Scientist: The target is an OmpA-like transmembrane domain-containing outer membrane protein from unclassified Aquabacterium, possibly just one domain of it. The binder is a nanobody of 126 residues, and both chains are numbered sequentially.
Target sequence: MFKKMMLAAVMATAASGAMAQLYMGAGLGYAKIADACNGSVGSCEDSSLGLKLYGGFHLNASVSAELGYLDFGQATNDAGPLHAELDASAVVINAAFRAPVGRDLTGVARIGLASVTMDEKYNFAPNSSKSTSQLYLGLGLEYALQKNLKATFSYDLTHGEDASGDSGNLHLFSAGLQYAF
Starting binder: QVQLVESGGGLVQAGDSLRLSCAASGRTDNLKFSGWFRQALGKEREFVAVIDWSDGTTYYTDSVKGRFTISRDNAKNTVYLQMNSLKPEDTAVYYCARFNMFTLSSGRGPLEYFYWGQGTQVTVSS

Computed backbone of the complex, before any changes:
């Protein structure tokens, strides 16, 4: 039993170049495009369902490198016959720093760079899209459920710029699962 | 604060042309759109034409396509509506508007992002 487990671990490491260091996660939650509706005359909503997908590689016990996709959902406004939608999403490369904060509970801080895309859709004008490079910050908690499975809670923060050059903060609060290979 | 002043309305005959003007004053540099709307007696205000100030792109309601043209003058901060081949159905109070559909933070404070003019009457007799 013990020798077979050690051989499996060695072969998995050799075959994948450290597959034991890999993990992936997904989450769903509350997304907000800050100040999208401030002072609006229409029926404006600046929050919606958001999504987080990511993969990571442990560099050591406390630090990992991650690549992710964040969907900050959509703001919408209806002002009489006028309808508009503002979608925000990001591709993120970041470092993640972990420290124990309780029994089976780990705190996570994330910092990196995001390619943030803001898409505008109108029923009275052509659609537009703009992508910008932005700072990304994140905070999270990981709760151990099983050997290779954690429950996650995350707050993800970045910044977006629309085609007009106006900008705002993008917030995602999510809960999900993370699986270690 | 933004103020919009329409001018150029009046009484004309079917087939005539009119040009409406909408002069804006105040802080308009983060307001992406200007538009013309109209309200006929006993009806709801309806969309007529919109222009995007950033690139000059225009959009029109179907009933005015090919007859009306929206344009802008950046130096005068003024938007125009050239109305050709006017019909009695075009009779309405015409309002200009300057607006964004979203109010992303730009450091402008708690200003409204959708402003209306007072309106100008256009009457087209048959």
């Amino acid at each position: 039993m013990f020798k077979k487990m050690m051989l499996a671990a060695v072969m998995a490491t050799a075959a994948s170049g450290a597959m034991a260091q890999l993990y992936m996660g997904a989450g769903l939650g509350y997304a907000k495009i800050a100040d999208a509706c401030n002072g609006s005359v229409g029926s404006c909503e600046d929050s919606s369902l958001g999504l987080k997908l990511y993969g990571g590689f442990h560099l050591n016990a406390s630090v990992s490198a991650e690549l992710g996709y964040l969907d900050f959902g959509q703001a919408t406004n209806d002002a009489g016959p006028l309808h508009a939608e503002l979608d925000a999403s990001a591709v993120v490369i970041n470092a993640a720093f972990r420290a124990p904060v309780g029994r089976d509970l780990t705190g996570v801080a994330r910092i990196g760079l995001a390619s943030v895309t803001m898409d505008e859709k109108y029923n009275f004008a052509p659609n537009s899209s703009k992508s910008t490079s932005q700072l990304y910050l994140g905070l999270g908690l990981e709760y151990a459920l099983q050997k290779n499975l954690k429950a996650t809670f995350s707050y993800d923060l970045t910044h977006g710029e629309d085609a007009s050059g106006d900008s705002g903060n993008l917030h995602l609060f999510s809960a999900g699962l993370q699986y270690a290979f | 604060q933004v103020q919009l002043v329409e001018s150029g309305g009046g009484l004309v005959q079917a087939g005539d042309s009119l040009r409406l003007s909408c002069a804006a004053s105040g802080r308009t540099d983060n307001l992406k759109f200007s538009g013309w709307f109209r309200q006929a007696l006993g009806k709801e205000r309806e969309f007529v034409a919109v222009i995007d100030w950033s690139d000059g792109t225009t959009y029109y309601t179907d009933s005015v396509k090919g007859r009306f043209t929206i344009s802008r003058d950046n130096a005068k901060n003024t938007v125009y509506l050239q109305m050709n081949s006017l019909k009695p159905e075009d009779t309405a109070v015409y309002y200009c508007a300057r607006f964004n559909m979203f109010t992303l933070s730009s450091g402008r404070g708690p200003l409204e992002y959708f402003y209306w003019g007072q309106g100008t009457q256009v009457t087209v007799s048959s």
How does the starting design sit?

Colleague: Mostly on its long CDR3. The binder's Phe102 lies among the target's Ala36, Cys44, Ala75, Thr76, Asn77, Ala84, Glu85 and Leu86. Beside it, Met101 and Leu104 make further nonpolar contacts, and Thr103 hydrogen-bonds to the target's backbone at Asp35, Ala36 and Asn38. Phe33 in CDR1 and Val50 and Tyr59 in CDR2 meet the target's Phe124. Bear in mind that these structures are modelled and every verdict on binding comes from a computed interface score; nothing here is measured.

Scientist: First step: phenylalanine 33 to isoleucine, phenylalanine 102 to methionine and glutamate 112 to methionine. What happens to affinity?

Colleague: Predicted affinity falls sharply, so the running best stays the starting design. Phe33 had covered the target's Tyr122, Phe124 and Ala125, and Phe102 filled its CDR3 site; Glu112 had no steady contact. The model finds no reliable placement for the variant, so its contacts can't tell us which edit does the harm.

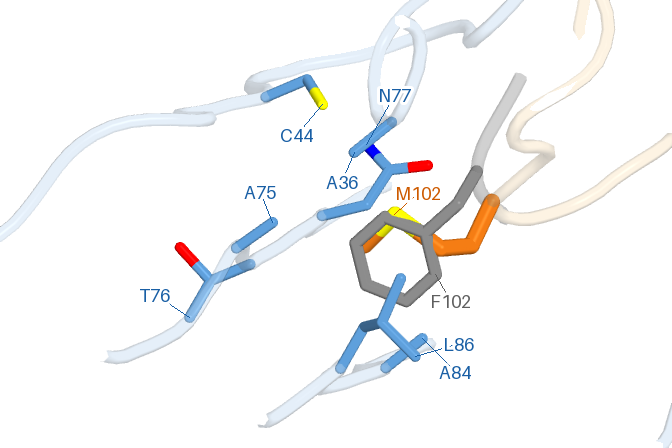
Phenylalanine 102 to methionine, old side chain gray and new one orange, with the target's Ala36, Cys44, Ala75, Thr76, Asn77, Ala84 and Leu86 in blue. Each close-up shows one of several predicted models, with close polar atoms joined by dashes; a bond that most other predictions lack is treated as absent in the text.

Scientist: Now imagine a binder differing from the running best by methionine 101 to phenylalanine, phenylalanine 102 to arginine and proline 110 to leucine. How does it compare?

Colleague: Much lower predicted affinity than the reference, and the edits are dropped. Met101 had touched the target's Asn77, Leu82, Ala84, Tyr122 and Phe124, while Pro110 only grazed Asn38. No dependable pose emerges. One likely contributor is arginine 102, which puts a charge where an aromatic ring had mainly nonpolar neighbours.

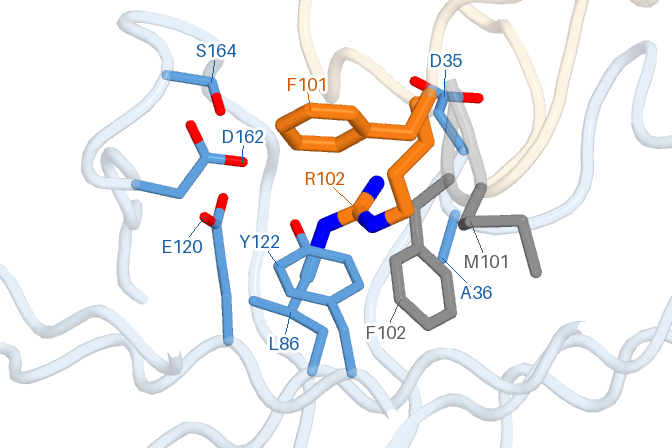
Methionine 101 to phenylalanine and phenylalanine 102 to arginine, near the target's Asp35, Ala36, Leu86, Glu120, Tyr122, Asp162 and Ser164.

Scientist: Next step: valine 50 to alanine, leucine 111 to glycine and phenylalanine 114 to tyrosine. Would I regret ordering it?

Colleague: Probably; binding is predicted to get worse, and the running best is unchanged. Val50 loses its contact with the target's Phe124, plausibly because alanine is too small to reach it. Residue 114, late in CDR3, loses its hold on the target's Val41. Residue 111 grazes Gly39 either way. Tyr59 gains Ala125, which doesn't appear to compensate.

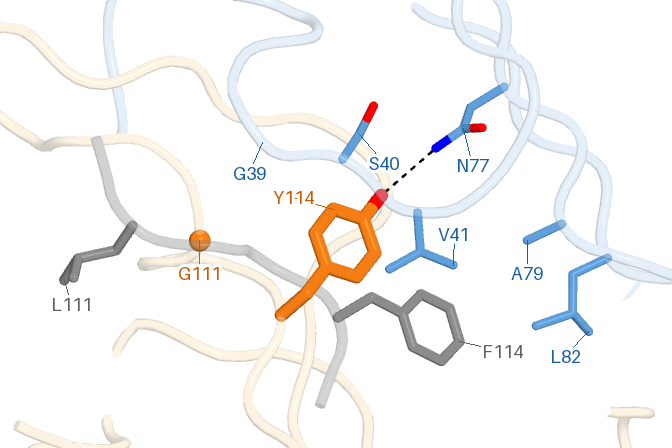
Leucine 111 to glycine and phenylalanine 114 to tyrosine, near the target's Gly39, Ser40, Val41, Asn77, Ala79 and Leu82.

Scientist: What happens to affinity with leucine 104 to phenylalanine and glutamate 112 to arginine?

Colleague: Predicted affinity holds about steady, so the edits aren't carried forward. Leu104 touches the target's Ala36, Leu86, Asp162, Asp166 and Ser167. Phenylalanine, being larger, reaches Ile33, Met118, Gly160 and Gly168 too, but gives up Asp162. Residue 112 has no steady contact before or after. The contacts don't show why the wider reach earns nothing.

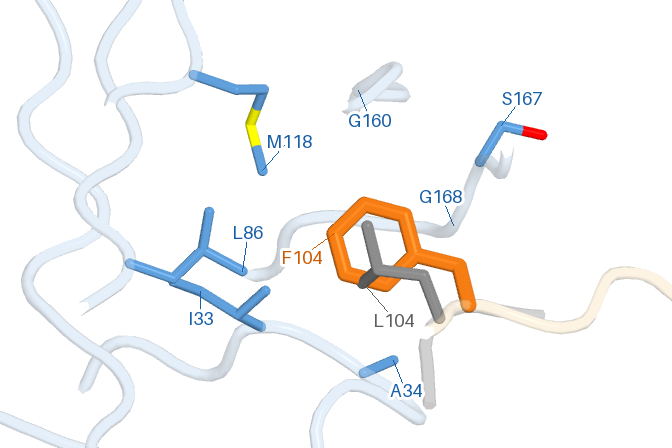
Leucine 104 to phenylalanine, near the target's Ile33, Ala34, Leu86, Met118, Gly160, Ser167 and Gly168.

Scientist: Picture the running best with only phenylalanine 102 to methionine and tyrosine 113 to phenylalanine. How does its affinity compare?

Colleague: Comparable by prediction, roughly unchanged, and the running best stays. Methionine 102 keeps every neighbour except the target's Cys44, probably because it is also sizeable and nonpolar. Phenylalanine 113 rests more firmly on Asn38. Nearby, Leu104 and Ser105 gain hydrogen bonds, while Met101 and Thr103 each lose one. So methionine 102 is tolerated here, despite its presence in the failed first step.

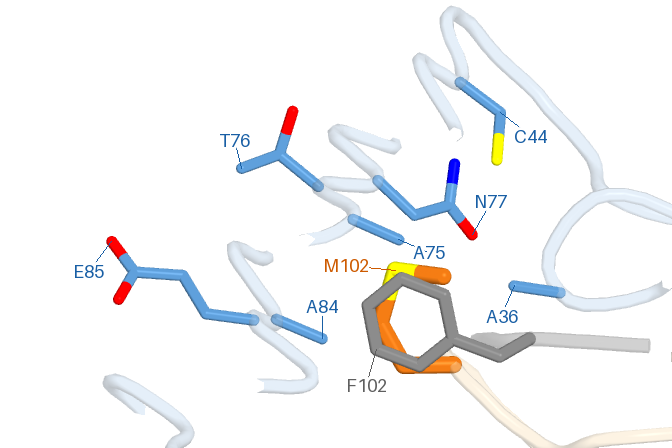
Phenylalanine 102 to methionine, near the target's Ala36, Cys44, Ala75, Thr76, Asn77, Ala84 and Glu85.

Scientist: Is this one I'd regret: phenylalanine 33 to alanine, phenylalanine 102 to aspartate and leucine 104 to phenylalanine?

Colleague: Probably; binding is predicted to get much worse, and nothing is kept. The model can't place the variant with confidence. Aspartate 102 would swap a large nonpolar ring for a negative charge near the target's Glu85, a likely penalty. Alanine 33 also removes most of the side chain that covered Tyr122 and Phe124, so the blame can't be divided.

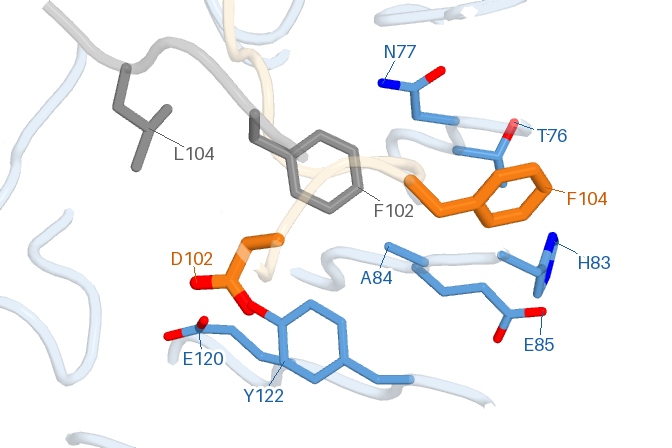
Phenylalanine 102 to aspartate and leucine 104 to phenylalanine, laid onto the earlier design's pose, near the target's Thr76, Asn77, His83, Ala84, Glu85, Glu120 and Tyr122.

Scientist: What happens to affinity with lysine 32 to tyrosine, tyrosine 59 to isoleucine and phenylalanine 102 to glutamine?

Colleague: Predicted affinity falls steeply; the running best stands. Lys32 had only brushed the target's Tyr122 and Ser164, but Tyr59 packed on Phe124 and Phe102 on its whole cluster. No trustworthy pose remains. Glutamine 102 is polar where a nonpolar ring sat, which may contribute, though the three edits can't be separated.

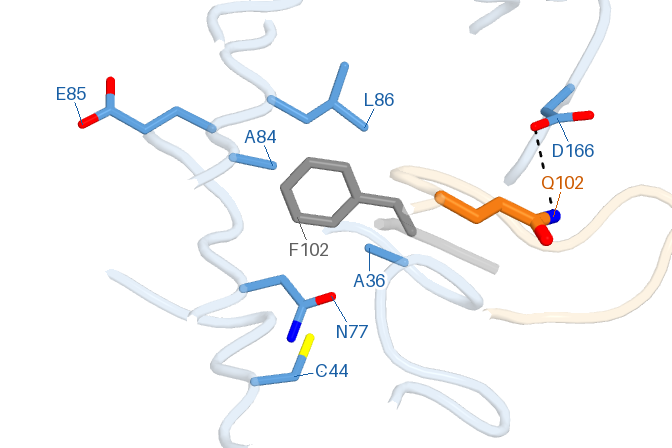
Phenylalanine 102 to glutamine, near the target's Ala36, Cys44, Asn77, Ala84, Glu85, Leu86 and Asp166.

Scientist: Imagine the running best with phenylalanine 33 to tyrosine, serine 106 to tryptophan and tyrosine 113 to tryptophan. How does it compare?

Colleague: Lower predicted affinity than the reference, so it is set aside. Tyrosine 33 keeps the target's Phe124 but loses Tyr122 and Ala125. Tryptophan 106 moves from grazing Ser167 to packing on His159, and tryptophan 113 covers Gly39, Ser40, Val41 and Asn77. Arg108 even gains a salt bridge with Asp166. The contacts, more gained than lost, don't explain the drop.

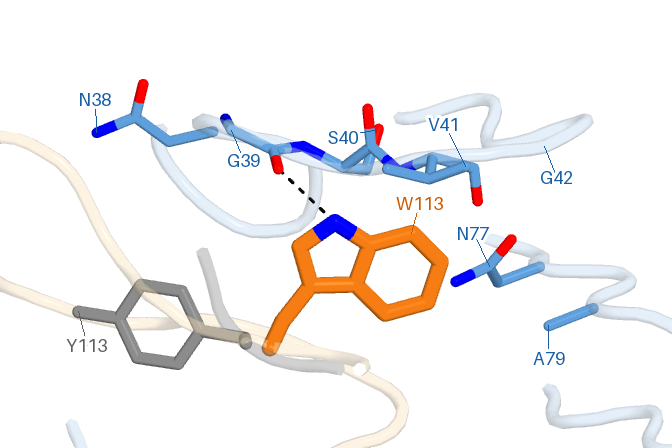
Tyrosine 113 to tryptophan, near the target's Asn38, Gly39, Ser40, Val41, Gly42, Asn77 and Ala79.

Scientist: Would I regret leucine 104 to arginine with serine 105 to aspartate?

Colleague: Not really; binding is predicted to be about unchanged, and the running best stays. Arginine 104 keeps the target's Ala36, Leu86, Asp166 and Ser167 and adds a salt bridge with Asp162, a natural match of opposite charges. In exchange, residue 105 loses its backbone hydrogen bond with Ser167. Those changes may offset each other.

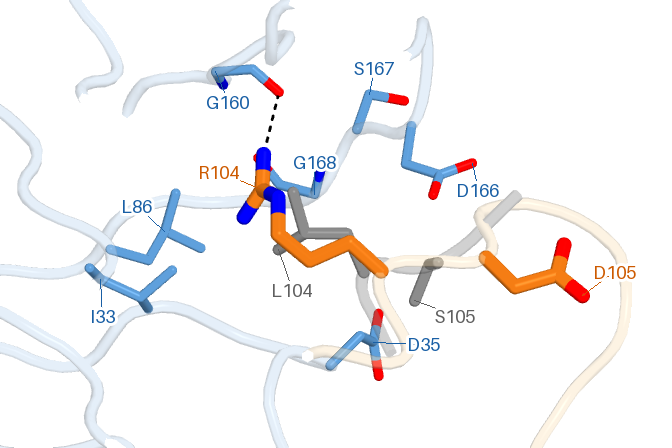
Leucine 104 to arginine and serine 105 to aspartate, near the target's Ile33, Asp35, Leu86, Gly160, Asp166, Ser167 and Gly168.

Scientist: What happens to affinity with phenylalanine 99 to asparagine, threonine 103 to arginine and leucine 104 to phenylalanine?

Colleague: Predicted affinity falls heavily, and the edits are dropped. Phe99 had packed on the target's Leu82, and Thr103 had bonded to the backbone around Ala36. The model gives no firm pose. Asparagine 99 trades an aromatic for a small polar group beside a leucine, and arginine 103 is far bulkier than threonine; either may hurt.

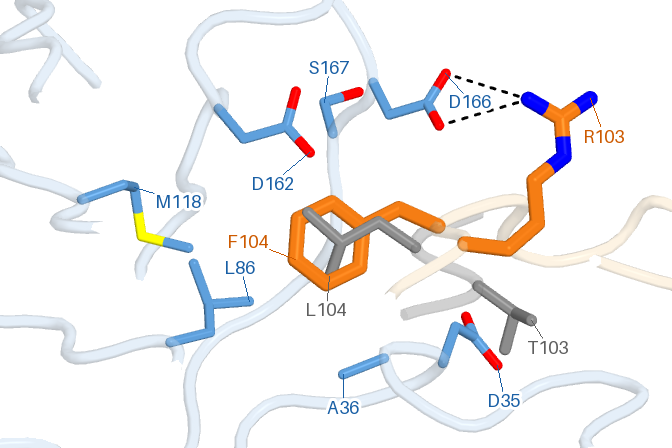
Threonine 103 to arginine and leucine 104 to phenylalanine, near the target's Asp35, Ala36, Leu86, Met118, Asp162, Asp166 and Ser167.

Scientist: Suppose only phenylalanine 102 to tyrosine and serine 106 to histidine separate a binder from the running best. How does it compare?

Colleague: Much lower predicted affinity than the reference; the running best holds. Tyrosine 102 differs from phenylalanine by a single hydroxyl, and Ser106 only grazed the target's Ser167. Without a confident pose, the contacts can't explain so large a loss. The added polar group at 102 is one suspect, histidine 106 another.

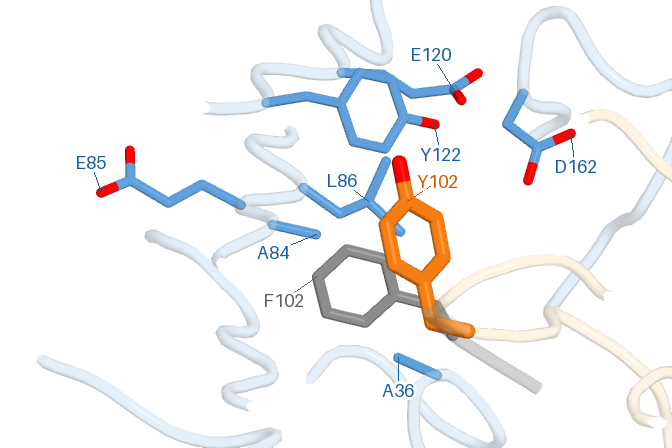
Phenylalanine 102 to tyrosine, near the target's Ala36, Ala84, Glu85, Leu86, Glu120, Tyr122 and Asp162.

Scientist: Would I regret histidine at three places: phenylalanine 102, threonine 103 and tyrosine 113?

Colleague: Probably; binding is predicted to get worse, so none is kept. Histidine 102 retains only the target's Ala84, Glu85 and Leu86 of its old neighbours, though it gains a hydrogen bond to Glu85's backbone. Histidine 103 loses the bonds around Ala36 and packs on Asp166 instead. Histidine 113 touches Asn38 and Gly39 more firmly. The shrunken contact at 102 and the lost bonds at 103 probably both matter.

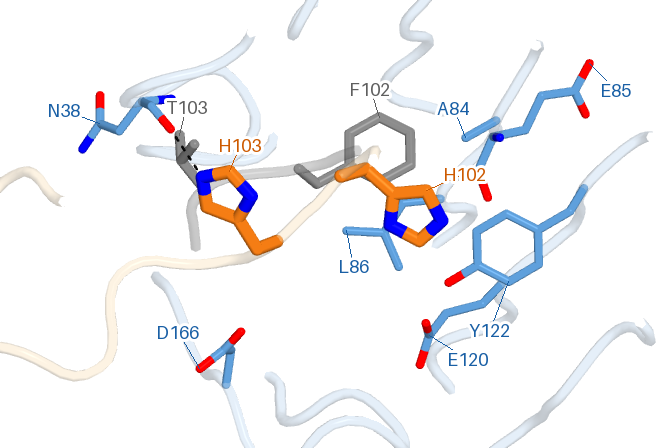
Phenylalanine 102 to histidine and threonine 103 to histidine, near the target's Asn38, Ala84, Glu85, Leu86, Glu120, Tyr122 and Asp166.

Scientist: What happens to affinity with threonine 103 to serine and phenylalanine 114 to proline?

Colleague: Predicted affinity rises by a large margin, and both edits are carried forward in a new running best. Serine 103 keeps the backbone pairing with the target's Ala36 and its side chain's bond to Asn38's backbone, but loses those to Asp35 and Ala36. Proline 114 touches Gly39 and Ser40 as well as Val41. Proline's compact, nonpolar shape may suit that loop, but the pair was only tried together.

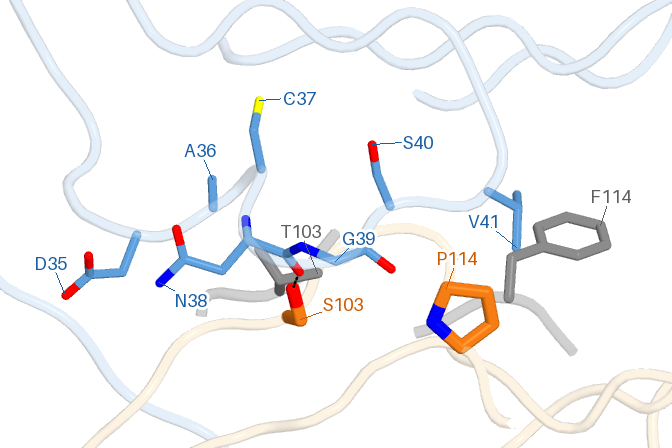
Threonine 103 to serine and phenylalanine 114 to proline, near the target's Asp35, Ala36, Cys37, Asn38, Gly39, Ser40 and Val41.

Scientist: Take that running best and change tyrosine 59 to arginine, phenylalanine 99 to proline and leucine 104 to arginine. How does it compare?

Colleague: Much lower predicted affinity than the reference, so the running best keeps serine 103 and proline 114 alone. Tyr59 had packed on the target's Pro81, Leu82 and Phe124, and Phe99 on Val41. The pose is no longer reliable. Arginine 59 would put a charge among nonpolar neighbours, a plausible cost, but three edits share the blame.

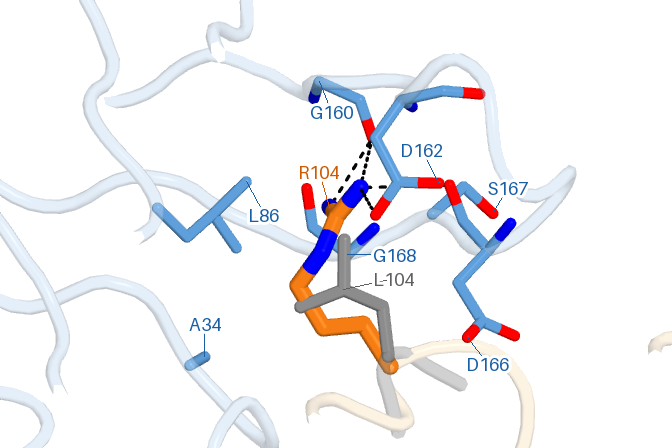
Leucine 104 to arginine, near the target's Ala34, Leu86, Gly160, Asp162, Asp166, Ser167 and Gly168.

Scientist: Would I regret aspartate 29 to tyrosine, aspartate 52 to tyrosine and glutamate 112 to lysine?

Colleague: No; binding is predicted to improve, and all three edits join the running best. In CDR2, Asp52 only skimmed the target's Ala125 and Pro126; tyrosine 52 packs on both, as a large aromatic can. Residues 29 and 112 have no steady contact before or after. Elsewhere, Lys32 gains a salt bridge with Glu120. Tyrosine 52 offers the clearest contact gain, though its share isn't isolated.

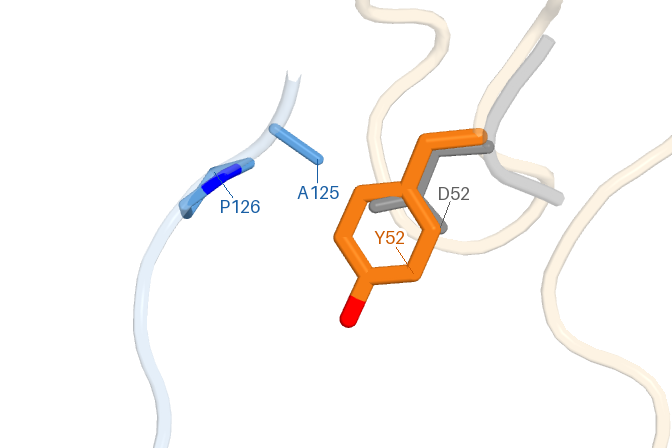
Aspartate 52 to tyrosine, near the target's Ala125 and Pro126.

Scientist: So where does the design end up?

Colleague: That last running best is the overall best, predicted to bind far better than the start. It carries tyrosine 29, tyrosine 52, serine 103, lysine 112 and proline 114.
Final binder: QVQLVESGGGLVQAGDSLRLSCAASGRTYNLKFSGWFRQALGKEREFVAVIYWSDGTTYYTDSVKGRFTISRDNAKNTVYLQMNSLKPEDTAVYYCARFNMFSLSSGRGPLKYPYWGQGTQVTVSS

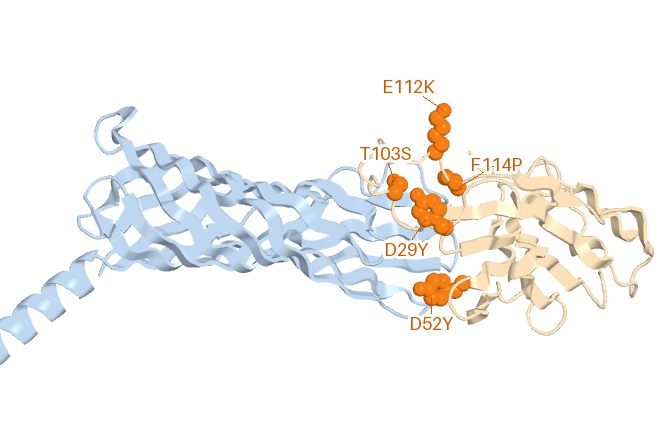
The whole final complex, target pale blue and binder pale orange, with the side chains that differ from the start as orange spheres.

Scientist: What does this target want from a binder?

Colleague: The predictions favor a large, nonpolar side chain at 102, amid the target's Ala75, Ala84 and Leu86. Phenylalanine stays, and methionine is tolerated in one pairing; every set with a charged or more polar residue there scores worse, though always alongside other edits. At 103 they favor something small that bonds to the backbone from Asp35 to Asn38: serine or threonine, with the sets carrying arginine or histidine doing worse.

Position 104 is more forgiving: leucine, phenylalanine and arginine can each serve, depending on their companions. At 114, proline against Gly39, Ser40 and Val41 looks favorable, but its gain is shared with serine 103.

Around the target's Phe124, keep Phe33, Val50 and Tyr59, and Met101 alongside them. Every set altering one of these is predicted to do worse, though none tests a position alone. The same caution covers Phe99. Tyrosine 52 over Ala125 and Pro126 looks helpful, and Lys32 can pair with Glu120.

Above all, avoid putting charge or extra polarity into the nonpolar contacts at 102, and don't count contacts as proof: some variants gain several and still score no better.